The binder covers a patch of helices and loops on the delta subunit of a bacterial 2-oxoglutarate ferredoxin oxidoreductase. Much of this surface is nonpolar, made of leucine, valine, methionine, proline and cysteine, with lysines, aspartates and a threonine among its polar groups.

The target sequence is: MAKVSILEKYCKSCGLCIDVCPKKLLEIGDKSNQKGYFTVICKDQDKCTGCALCGMVCPDVAIEVYK

The binder is a nanobody, and its starting sequence is: QVQLVESGGGLVQAGGSLRLSCAASGFTIRGSVAHWYRQAPGKEREWVAAISPSGDRTHYADSVKGRFTISRDNAKNTVYLQMNSLKPEDTAVYYCNVIEILSYYSAERYWGQGTQVTVSA

Predicted complex (target, then binder):
């Protein structure tokens, strides 16, 4: 089963990962990290296919994808 | 057959401006994510800027925020980096990086060969 993890301390709320997810599973959440950025969350881990497109595009290296 | 070609680099005085272009051929940048990276002599390559497929989202490294602007023209198949208020520490080879989304679950990452930017004091 695939899993996407957001490393909240590195996320800067840029939203690039949201745009590329083919299942539209990512969104800006309502919790901020220590730097004041609202971090991305995954809405439904069960639908994640493990394609890692979100991790490929993240410039802050805040996303890990496991299969 | 796929190629990214950067242009627009050169020598400029501190406080000056340059506009970099990254022209793509062999694929369309429509629907891609694009980044600019740079590498100064003796340093690791560092990320500079990113732009979403539509152009609606841009993101910048703190060191360039407010001075650099990434943009794209999908009709011309080209990504740009407008660099204003240049400083000697901006001296580096600048690389275009494009992530082409090929299908529902696959992508290819392409790199250009780089263009030199030199900012004199």
């Amino acid at each position: 089963m695939a899993k996407v993890s957001i490393l909240e301390k590195y996320c800067k709320s840029c939203g690039l990962c949201i745009d590329v997810c083919p299942k539209k599973l990512l969104e800006i959440g309502d919790k901020s990290n220590q730097k004041g950025y609202f971090t991305v969350i995954c809405k439904d881990q069960d639908k994640c296919t493990g394609c890692a497109l979100c991790g490929m595009v993240c410039p802050d290296v805040a996303i890990e994808v496991y299969k | 057959q796929v190629q990214l070609v950067e242009s627009g680099g050169g020598l400029v005085q501190a406080g000056g401006s340059l506009r970099l272009s990254c022209a793509a051929s062999g694929f369309t940048i429509r629907g891609s994510v694009a980044h600019w990276y740079r590498q100064a002599p003796g340093k690791e390559r560092e990320w500079v800027a990113a732009i979403s497929p539509s152009g609606d989202r841009t993101h910048y490294a703190d060191s360039v925020k407010g001075r650099f602007t990434i943009s794209r023209d999908n009709a011309k198949n080209t990504v740009y980096l407008q660099m204003n208020s240049l400083k000697p520490e901006d001296t580096a080879v600048y690389y275009c990086n494009v992530i082409e989304i090929l299908s529902y679950y696959s992508a290819e990452r392409y790199w250009g060969q780089g263009t030199q930017v030199t900012v004199s004091a």

Residues are numbered sequentially along each chain, not by an antibody scheme. All structures and outcomes are computed rather than measured, with each mutant judged by a model's score for its interface.

At the start, the binder's CDR1 loop meets target Val57 through Val33 and His35. In CDR2, Arg57 pairs with target Asp19, and His59 hydrogen-bonds to target Asp60. CDR3 gathers Ile99, Ala107 and Arg109 around target Met56 and extends Tyr105 toward target Thr49 and Cys51. From the framework, Trp47 rests on target Pro59, and Asp62 forms a salt bridge with target Lys12.

## Mutant 1: positions 99 and 106

With glycine in place of Ile99 and threonine in place of Ser106, the nanobody is predicted to bind worse than the starting design. Ile99 lies against target Met56 and Val57, whereas Ser106 only grazes target Leu53. The mutant cannot be placed reliably on the target. Losing isoleucine's nonpolar surface is a plausible cause, though the two edits are not separated.

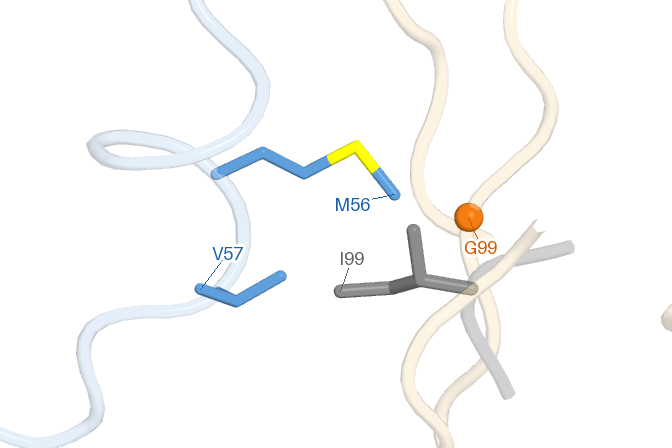
Glycine in place of Ile99 near target Met56 and Val57, with the old side chain gray, the new residue orange and target residues blue. Only one of the repeated predictions is pictured each time, with dashes for its possible hydrogen bonds; the text goes by what most predictions agree on, which may be fewer bonds.

## Mutant 2: position 57

Isoleucine in place of Arg57 leaves the score about level. Arginine touches target Gly15 and forms a salt bridge with Asp19; isoleucine keeps Gly15 and exchanges the bridge for contact with target Leu16. Nonpolar packing may compensate for the lost charge pair. The starting design remains the best design so far.

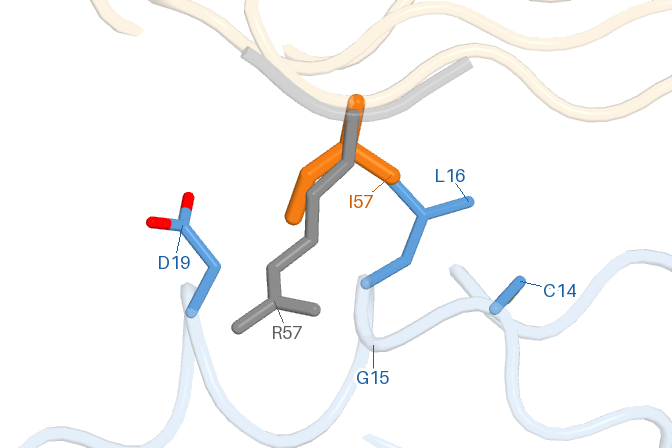
Isoleucine in place of Arg57, beside target Gly15, Leu16 and Asp19.

## Mutant 3: position 59

Valine in place of His59 is inferior by the score. Histidine sits against target Lys12 and Cys14 and hydrogen-bonds to Asp60. No dependable binding geometry emerges with valine, whose short, branched side chain cannot make that bond and probably reaches less of the target.

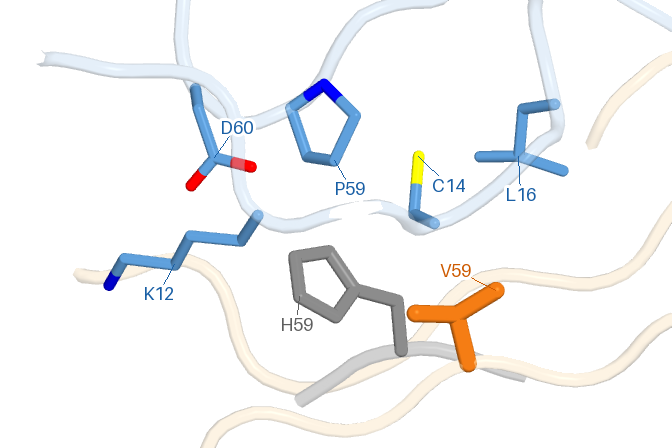
Valine in place of His59, with target Lys12, Cys14 and Asp60.

## Mutant 4: positions 52 and 104

Arginine in place of Ser52, together with phenylalanine in place of Tyr104, worsens predicted binding. Both original residues make only glancing contact, Ser52 with target Leu16 and Asp19, and Tyr104 with target Pro22 and Leu53. Arginine could in principle pair with Asp19, but the mutant's placement is uncertain. It may be too bulky here, or the missing tyrosine hydroxyl may matter.

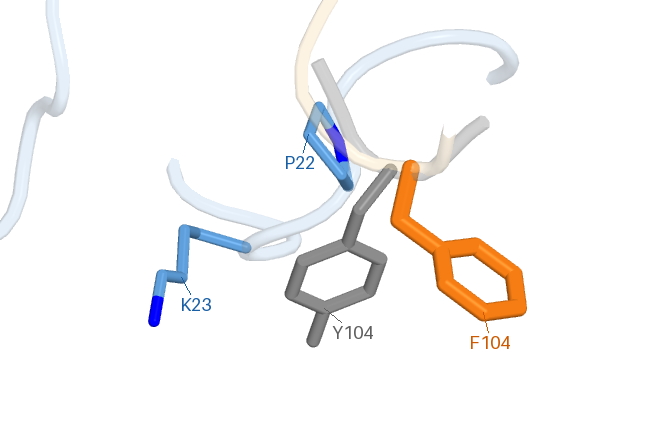
Phenylalanine in place of Tyr104, near target Pro22 and Lys23.

## Mutant 5: position 52

Phenylalanine in place of Ser52, made alone, is predicted to bind worse. Serine's light contact with target Leu16 and Asp19 gives way to a complex that cannot be modelled with confidence. A reasonable inference is that this part of CDR2 has little room for a large side chain.

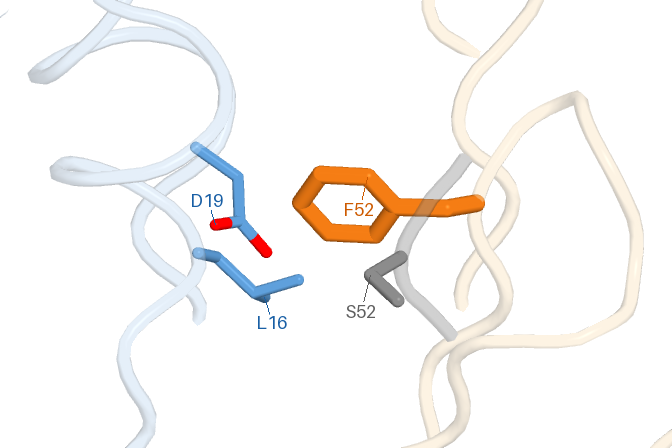
Phenylalanine in place of Ser52, next to target Leu16 and Asp19.

## Mutant 6: positions 52 and 105

The mutant with asparagine in place of Ser52 and glutamate in place of Tyr105 is superior by the score. Asparagine's compact amide hydrogen-bonds to target Asp19, which serine scarcely reaches. Glutamate retains tyrosine's contacts with target Pro22, Thr49 and Cys51, gives up Lys23, and adds a hydrogen bond to Thr49. Either new bond could contribute, and both edits are carried forward.

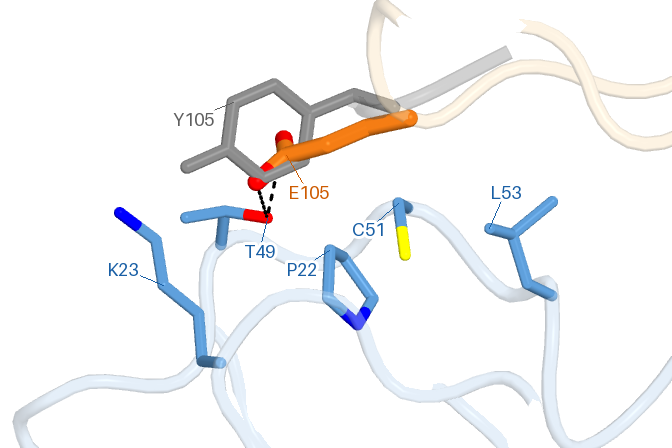
Glutamate in place of Tyr105, among target Pro22, Lys23, Thr49 and Cys51.

## Mutant 7: position 107

Valine in place of Ala107 is predicted to bind far worse than the best design so far. Alanine's methyl group rests directly on target Met56, and with valine the model finds no convincing arrangement. So large a penalty for a small addition suggests a tight fit that cannot accommodate branching.

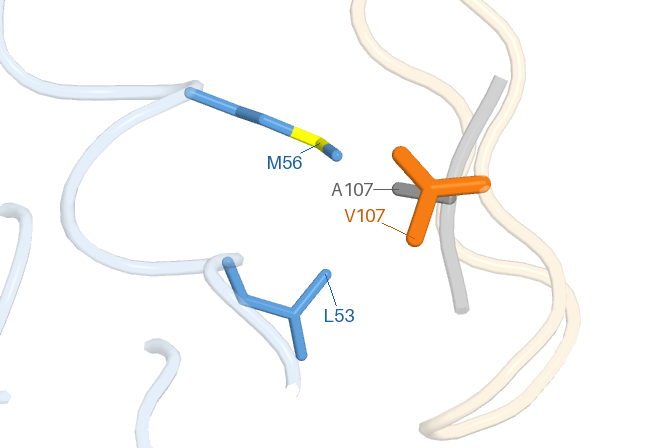
Valine in place of Ala107, beside target Leu53 and Met56.

## Mutant 8: position 52

Putting tyrosine in place of Asn52 gives an inferior score. Asparagine hydrogen-bonds to target Asp19, while the tyrosine mutant has no trustworthy placement. As with phenylalanine, and possibly arginine, the side chain seems too large for this position.

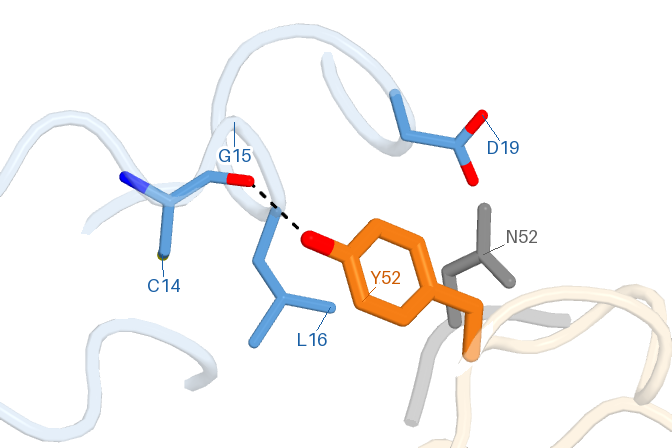
Tyrosine in place of Asn52, near target Leu16 and Asp19.

## Mutant 9: positions 57 and 59

With histidine in place of Arg57 and tyrosine in place of His59, predicted binding is worse. Arg57 lies along target Cys14, Gly15 and Asp19 and forms a salt bridge with the last; histidine merely brushes Asp19. Tyr59 keeps contact with target Cys14, hydrogen-bonds to its backbone, and trades Lys12 for Leu16. The new bond apparently does not offset the losses, although neither edit can be blamed alone.

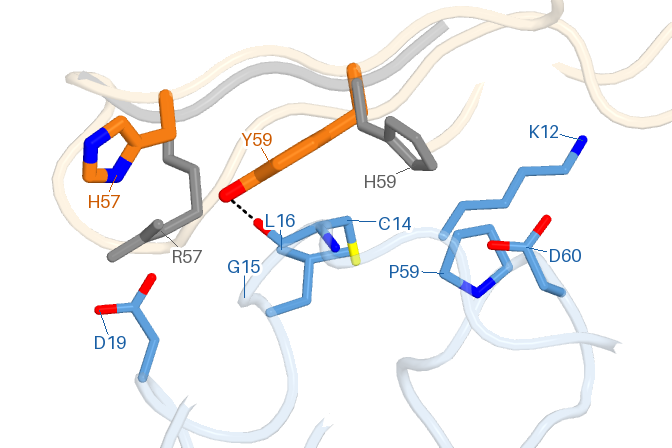
Histidine in place of Arg57 and tyrosine in place of His59, with target Lys12, Cys14, Leu16 and Asp19.

## Mutant 10: position 105

Tyrosine in place of Glu105, a return to the starting residue, is inferior by the score. The ring touches target Thr49 and Cys51 but lacks glutamate's hydrogen bond to Thr49 and its contact with Pro22. Binder Asn52 meanwhile gains packing against target Asp19. This single edit shows that glutamate has value of its own in the predictions, plausibly through that hydrogen bond, and Glu105 stays.

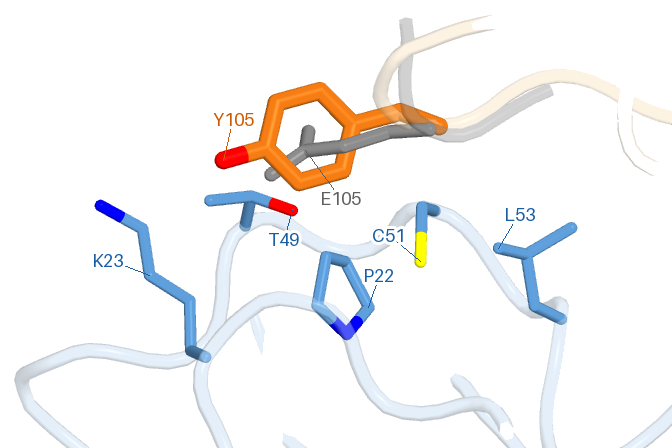
Tyrosine in place of Glu105, beside target Pro22, Thr49 and Cys51.

## Mutant 11: positions 50 and 57

A nanobody with glycine in place of both Ala50 and Arg57 is predicted to bind worse. Ala50 only skims target Leu16, but Arg57 supplies the Asp19 salt bridge and contacts with target Cys14 and Gly15. The resulting complex is poorly defined. Two glycines offer no replacement side chains and may also loosen CDR2.

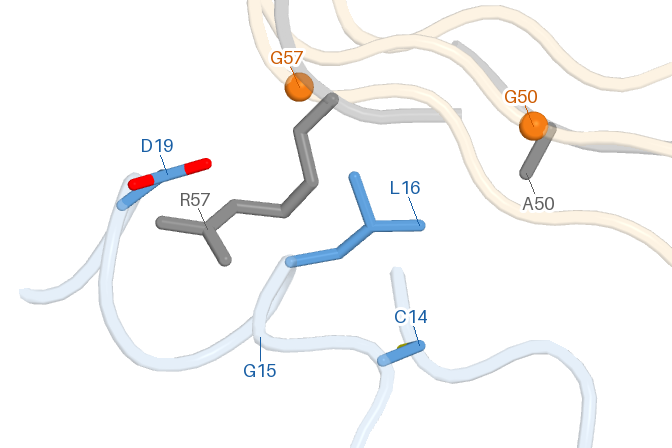
Glycine in place of Ala50 and Arg57, near target Cys14, Gly15, Leu16 and Asp19.

## Mutant 12: positions 33 and 109

Threonine in place of Val33 and phenylalanine in place of Arg109 are together inferior by the score. Threonine touches target Val57 as valine does. Phenylalanine lies on target Met56 but cannot reproduce arginine's hydrogen bond to its backbone, and binder Ile99 and Ala107 both lose contact with Met56. That disturbance may be responsible, as may a polar hydroxyl beside Val57.

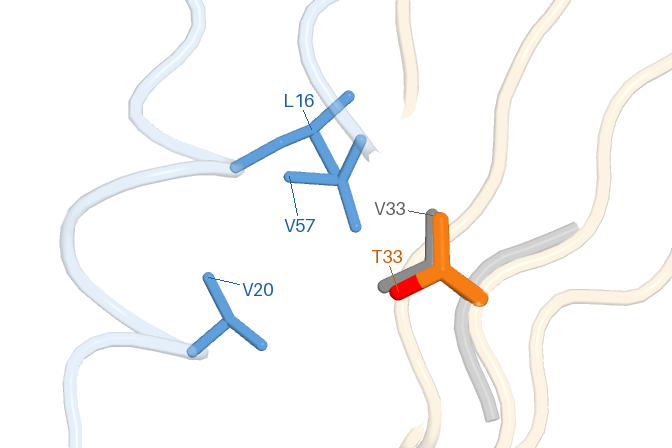
Threonine in place of Val33, with target Leu16, Val20 and Val57.

## Mutant 13: positions 33 and 50

Serine in place of Val33 with tryptophan in place of Ala50 makes predicted binding far worse. Val33 rests against target Val57, and Ala50 lies just within reach of target Leu16; the mutant yields no credible complex. Serine probably sacrifices nonpolar contact while tryptophan crowds the interface, but their shares are unknown.

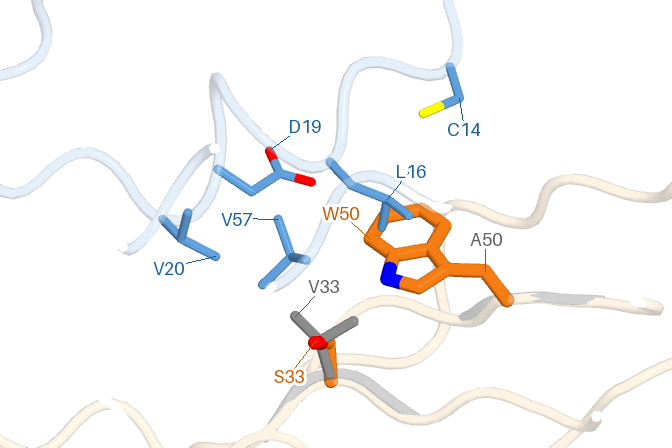
Serine in place of Val33 and tryptophan in place of Ala50, overlaid on the earlier design's pose near target Leu16 and Val57.

## Mutant 14: positions 101 and 105

Combining methionine in place of Ile101 with tyrosine in place of Glu105 produces an inferior score. In the best design so far, Ile101 touches target Val20, and Glu105 meets target Pro22, Thr49 and Cys51. The mutant's contacts cannot be assigned reliably. Since tyrosine at 105 is already unfavorable alone, this result says little about methionine.

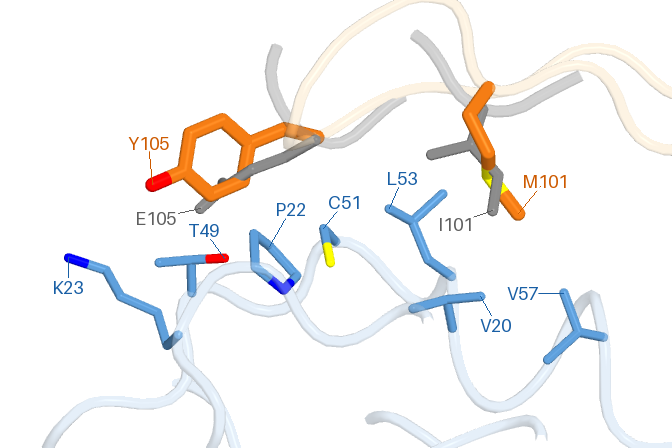
Methionine in place of Ile101 and tyrosine in place of Glu105, with target Val20, Pro22, Thr49 and Cys51.

## Mutant 15: positions 103 and 104

With glycine in place of Ser103 and aspartate in place of Tyr104, the design is predicted to bind better. Neither old residue holds a consistent contact with the target, nor does the glycine, and aspartate only grazes target Pro22 and Leu53. The contacts do not explain the gain; a change in the shape or charge of CDR3 is one possibility. Both edits join the best design so far.

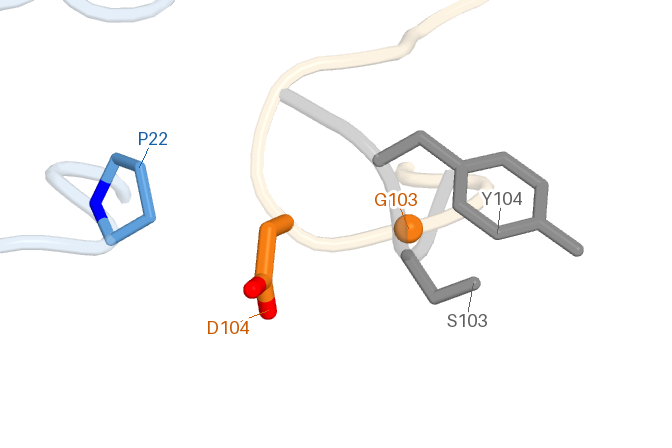
Glycine in place of Ser103 and aspartate in place of Tyr104, near target Pro22.

## Mutant 16: position 109

Asparagine in place of Arg109 leaves predicted binding essentially unchanged. Arginine touches target Met56 and hydrogen-bonds to its backbone, whereas the shorter asparagine makes no lasting contact. Binder Ile101 gains contact with target Leu53, which may compensate, or arginine's bond may simply be worth little. Arg109 is retained.

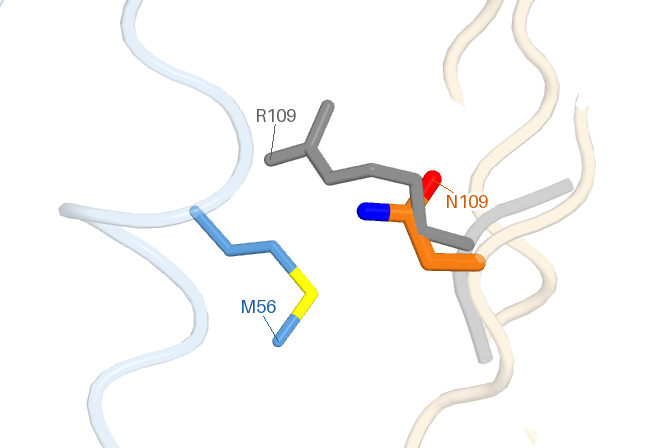
Asparagine in place of Arg109, with target Met56.

## Mutant 17: position 35

Phenylalanine in place of His35 proves superior by the score. Histidine hydrogen-bonds to the backbone of target Val57 and touches Pro59; phenylalanine gives up both and packs against Val57. Burying a polar ring costs its interactions with water, so a nonpolar one may suit this hydrophobic spot better even without the bond. The edit is kept.

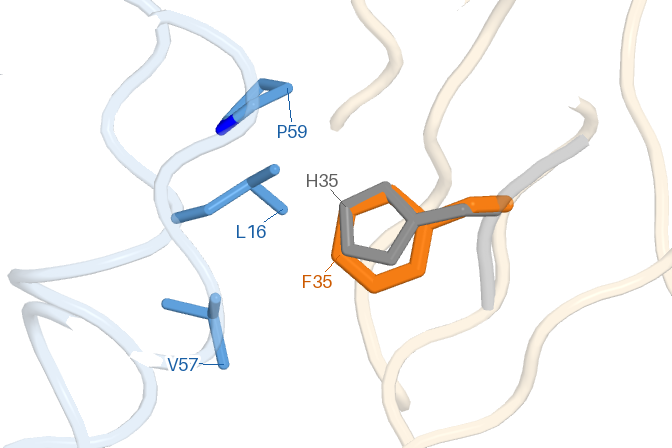
Phenylalanine in place of His35, among target Leu16, Val57 and Pro59.

## Mutant 18: position 57

Isoleucine in place of Arg57, now made in the design carrying Phe35, is predicted to bind better. The salt bridge to target Asp19 and the contact with Gly15 disappear, and isoleucine settles against target Leu16 and Asp19. The same edit is neutral in mutant 2, so its value appears to depend on the rest of the binder. Perhaps Asn52 now gives Asp19 a polar partner, making arginine easier to spare. Ile57 is carried forward.

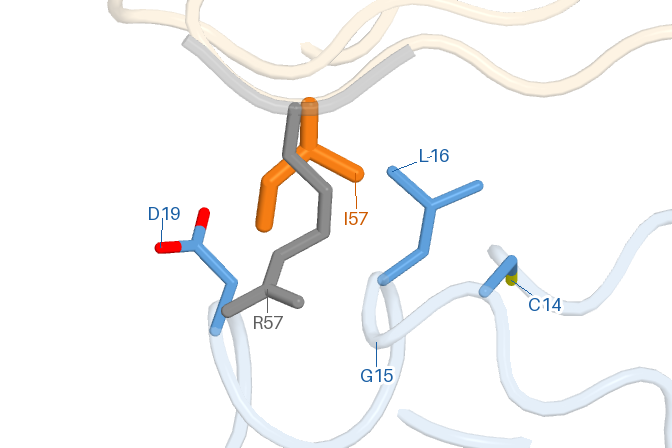
Isoleucine in place of Arg57, alongside target Cys14, Gly15, Leu16 and Asp19.

## Mutant 19: position 104

Methionine in place of Asp104 is inferior by the score. Aspartate brushes target Pro22 and Leu53, while methionine finds no stable partner. Such faint contacts explain little, though an exposed loop position may favor a small charged group over a hydrophobic one. Asp104 stays.

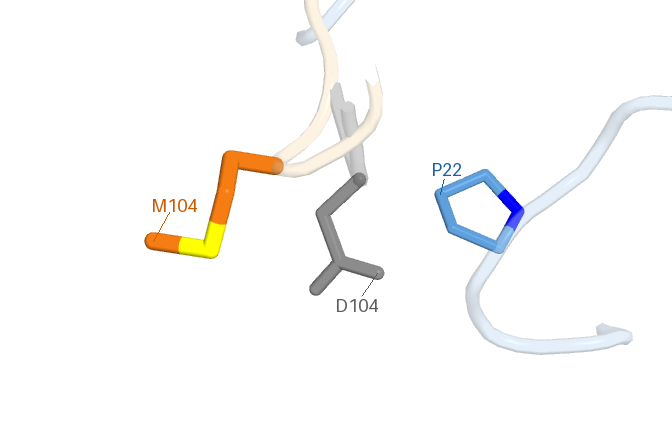
Methionine in place of Asp104, near target Pro22.

## The resulting design and what the target favors

The best design overall is mutant 18, which differs from the start by Phe35, Asn52, Ile57, Gly103, Asp104 and Glu105. It is predicted to bind far better than the starting nanobody, although confidence in its modelled interface is only moderate.

Its sequence is: QVQLVESGGGLVQAGGSLRLSCAASGFTIRGSVAFWYRQAPGKEREWVAAINPSGDITHYADSVKGRFTISRDNAKNTVYLQMNSLKPEDTAVYYCNVIEILGDESAERYWGQGTQVTVSA

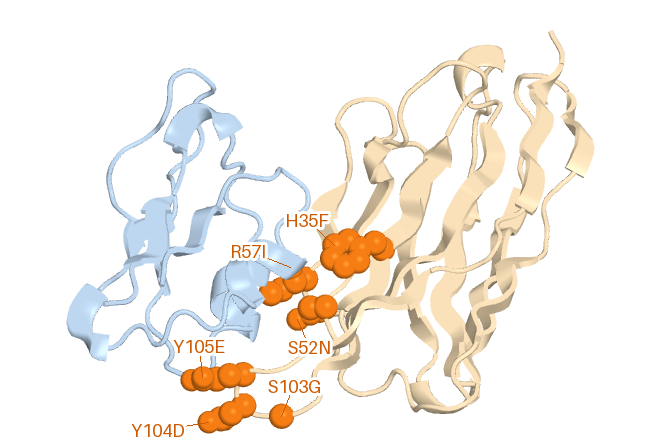
The whole final complex, with the target pale blue, the binder pale orange and the side chains that differ from the start as orange spheres.

The predictions favor a nonpolar center over target Met56, Val57 and Pro59, supplied by binder Val33, Phe35, Trp47, Ile99 and Ala107. Single edits support a nonpolar ring at 35 and a very small side chain at 107. The evidence for Val33 and Ile99 comes from paired edits, and Trp47 is untested.

Around that center, they favor polar side chains matched to target partners: histidine at 59 for Asp60, glutamate at 105 for Thr49, and a compact residue at 52 for Asp19, although asparagine's advantage over serine is never isolated. With the other edits present, isoleucine at 57 against target Leu16 is preferred to arginine's salt bridge. Binder Gly103 and Asp104 are favored as a pair despite little contact, while Arg109 can give way to asparagine at little predicted cost.

The changes to avoid, by these predictions, are aromatic bulk at 52, valine at 59 or 107, methionine at 104 and tyrosine at 105. Paired edits also caution against glycine at 57 or 99, a polar residue at 33 and tryptophan at 50.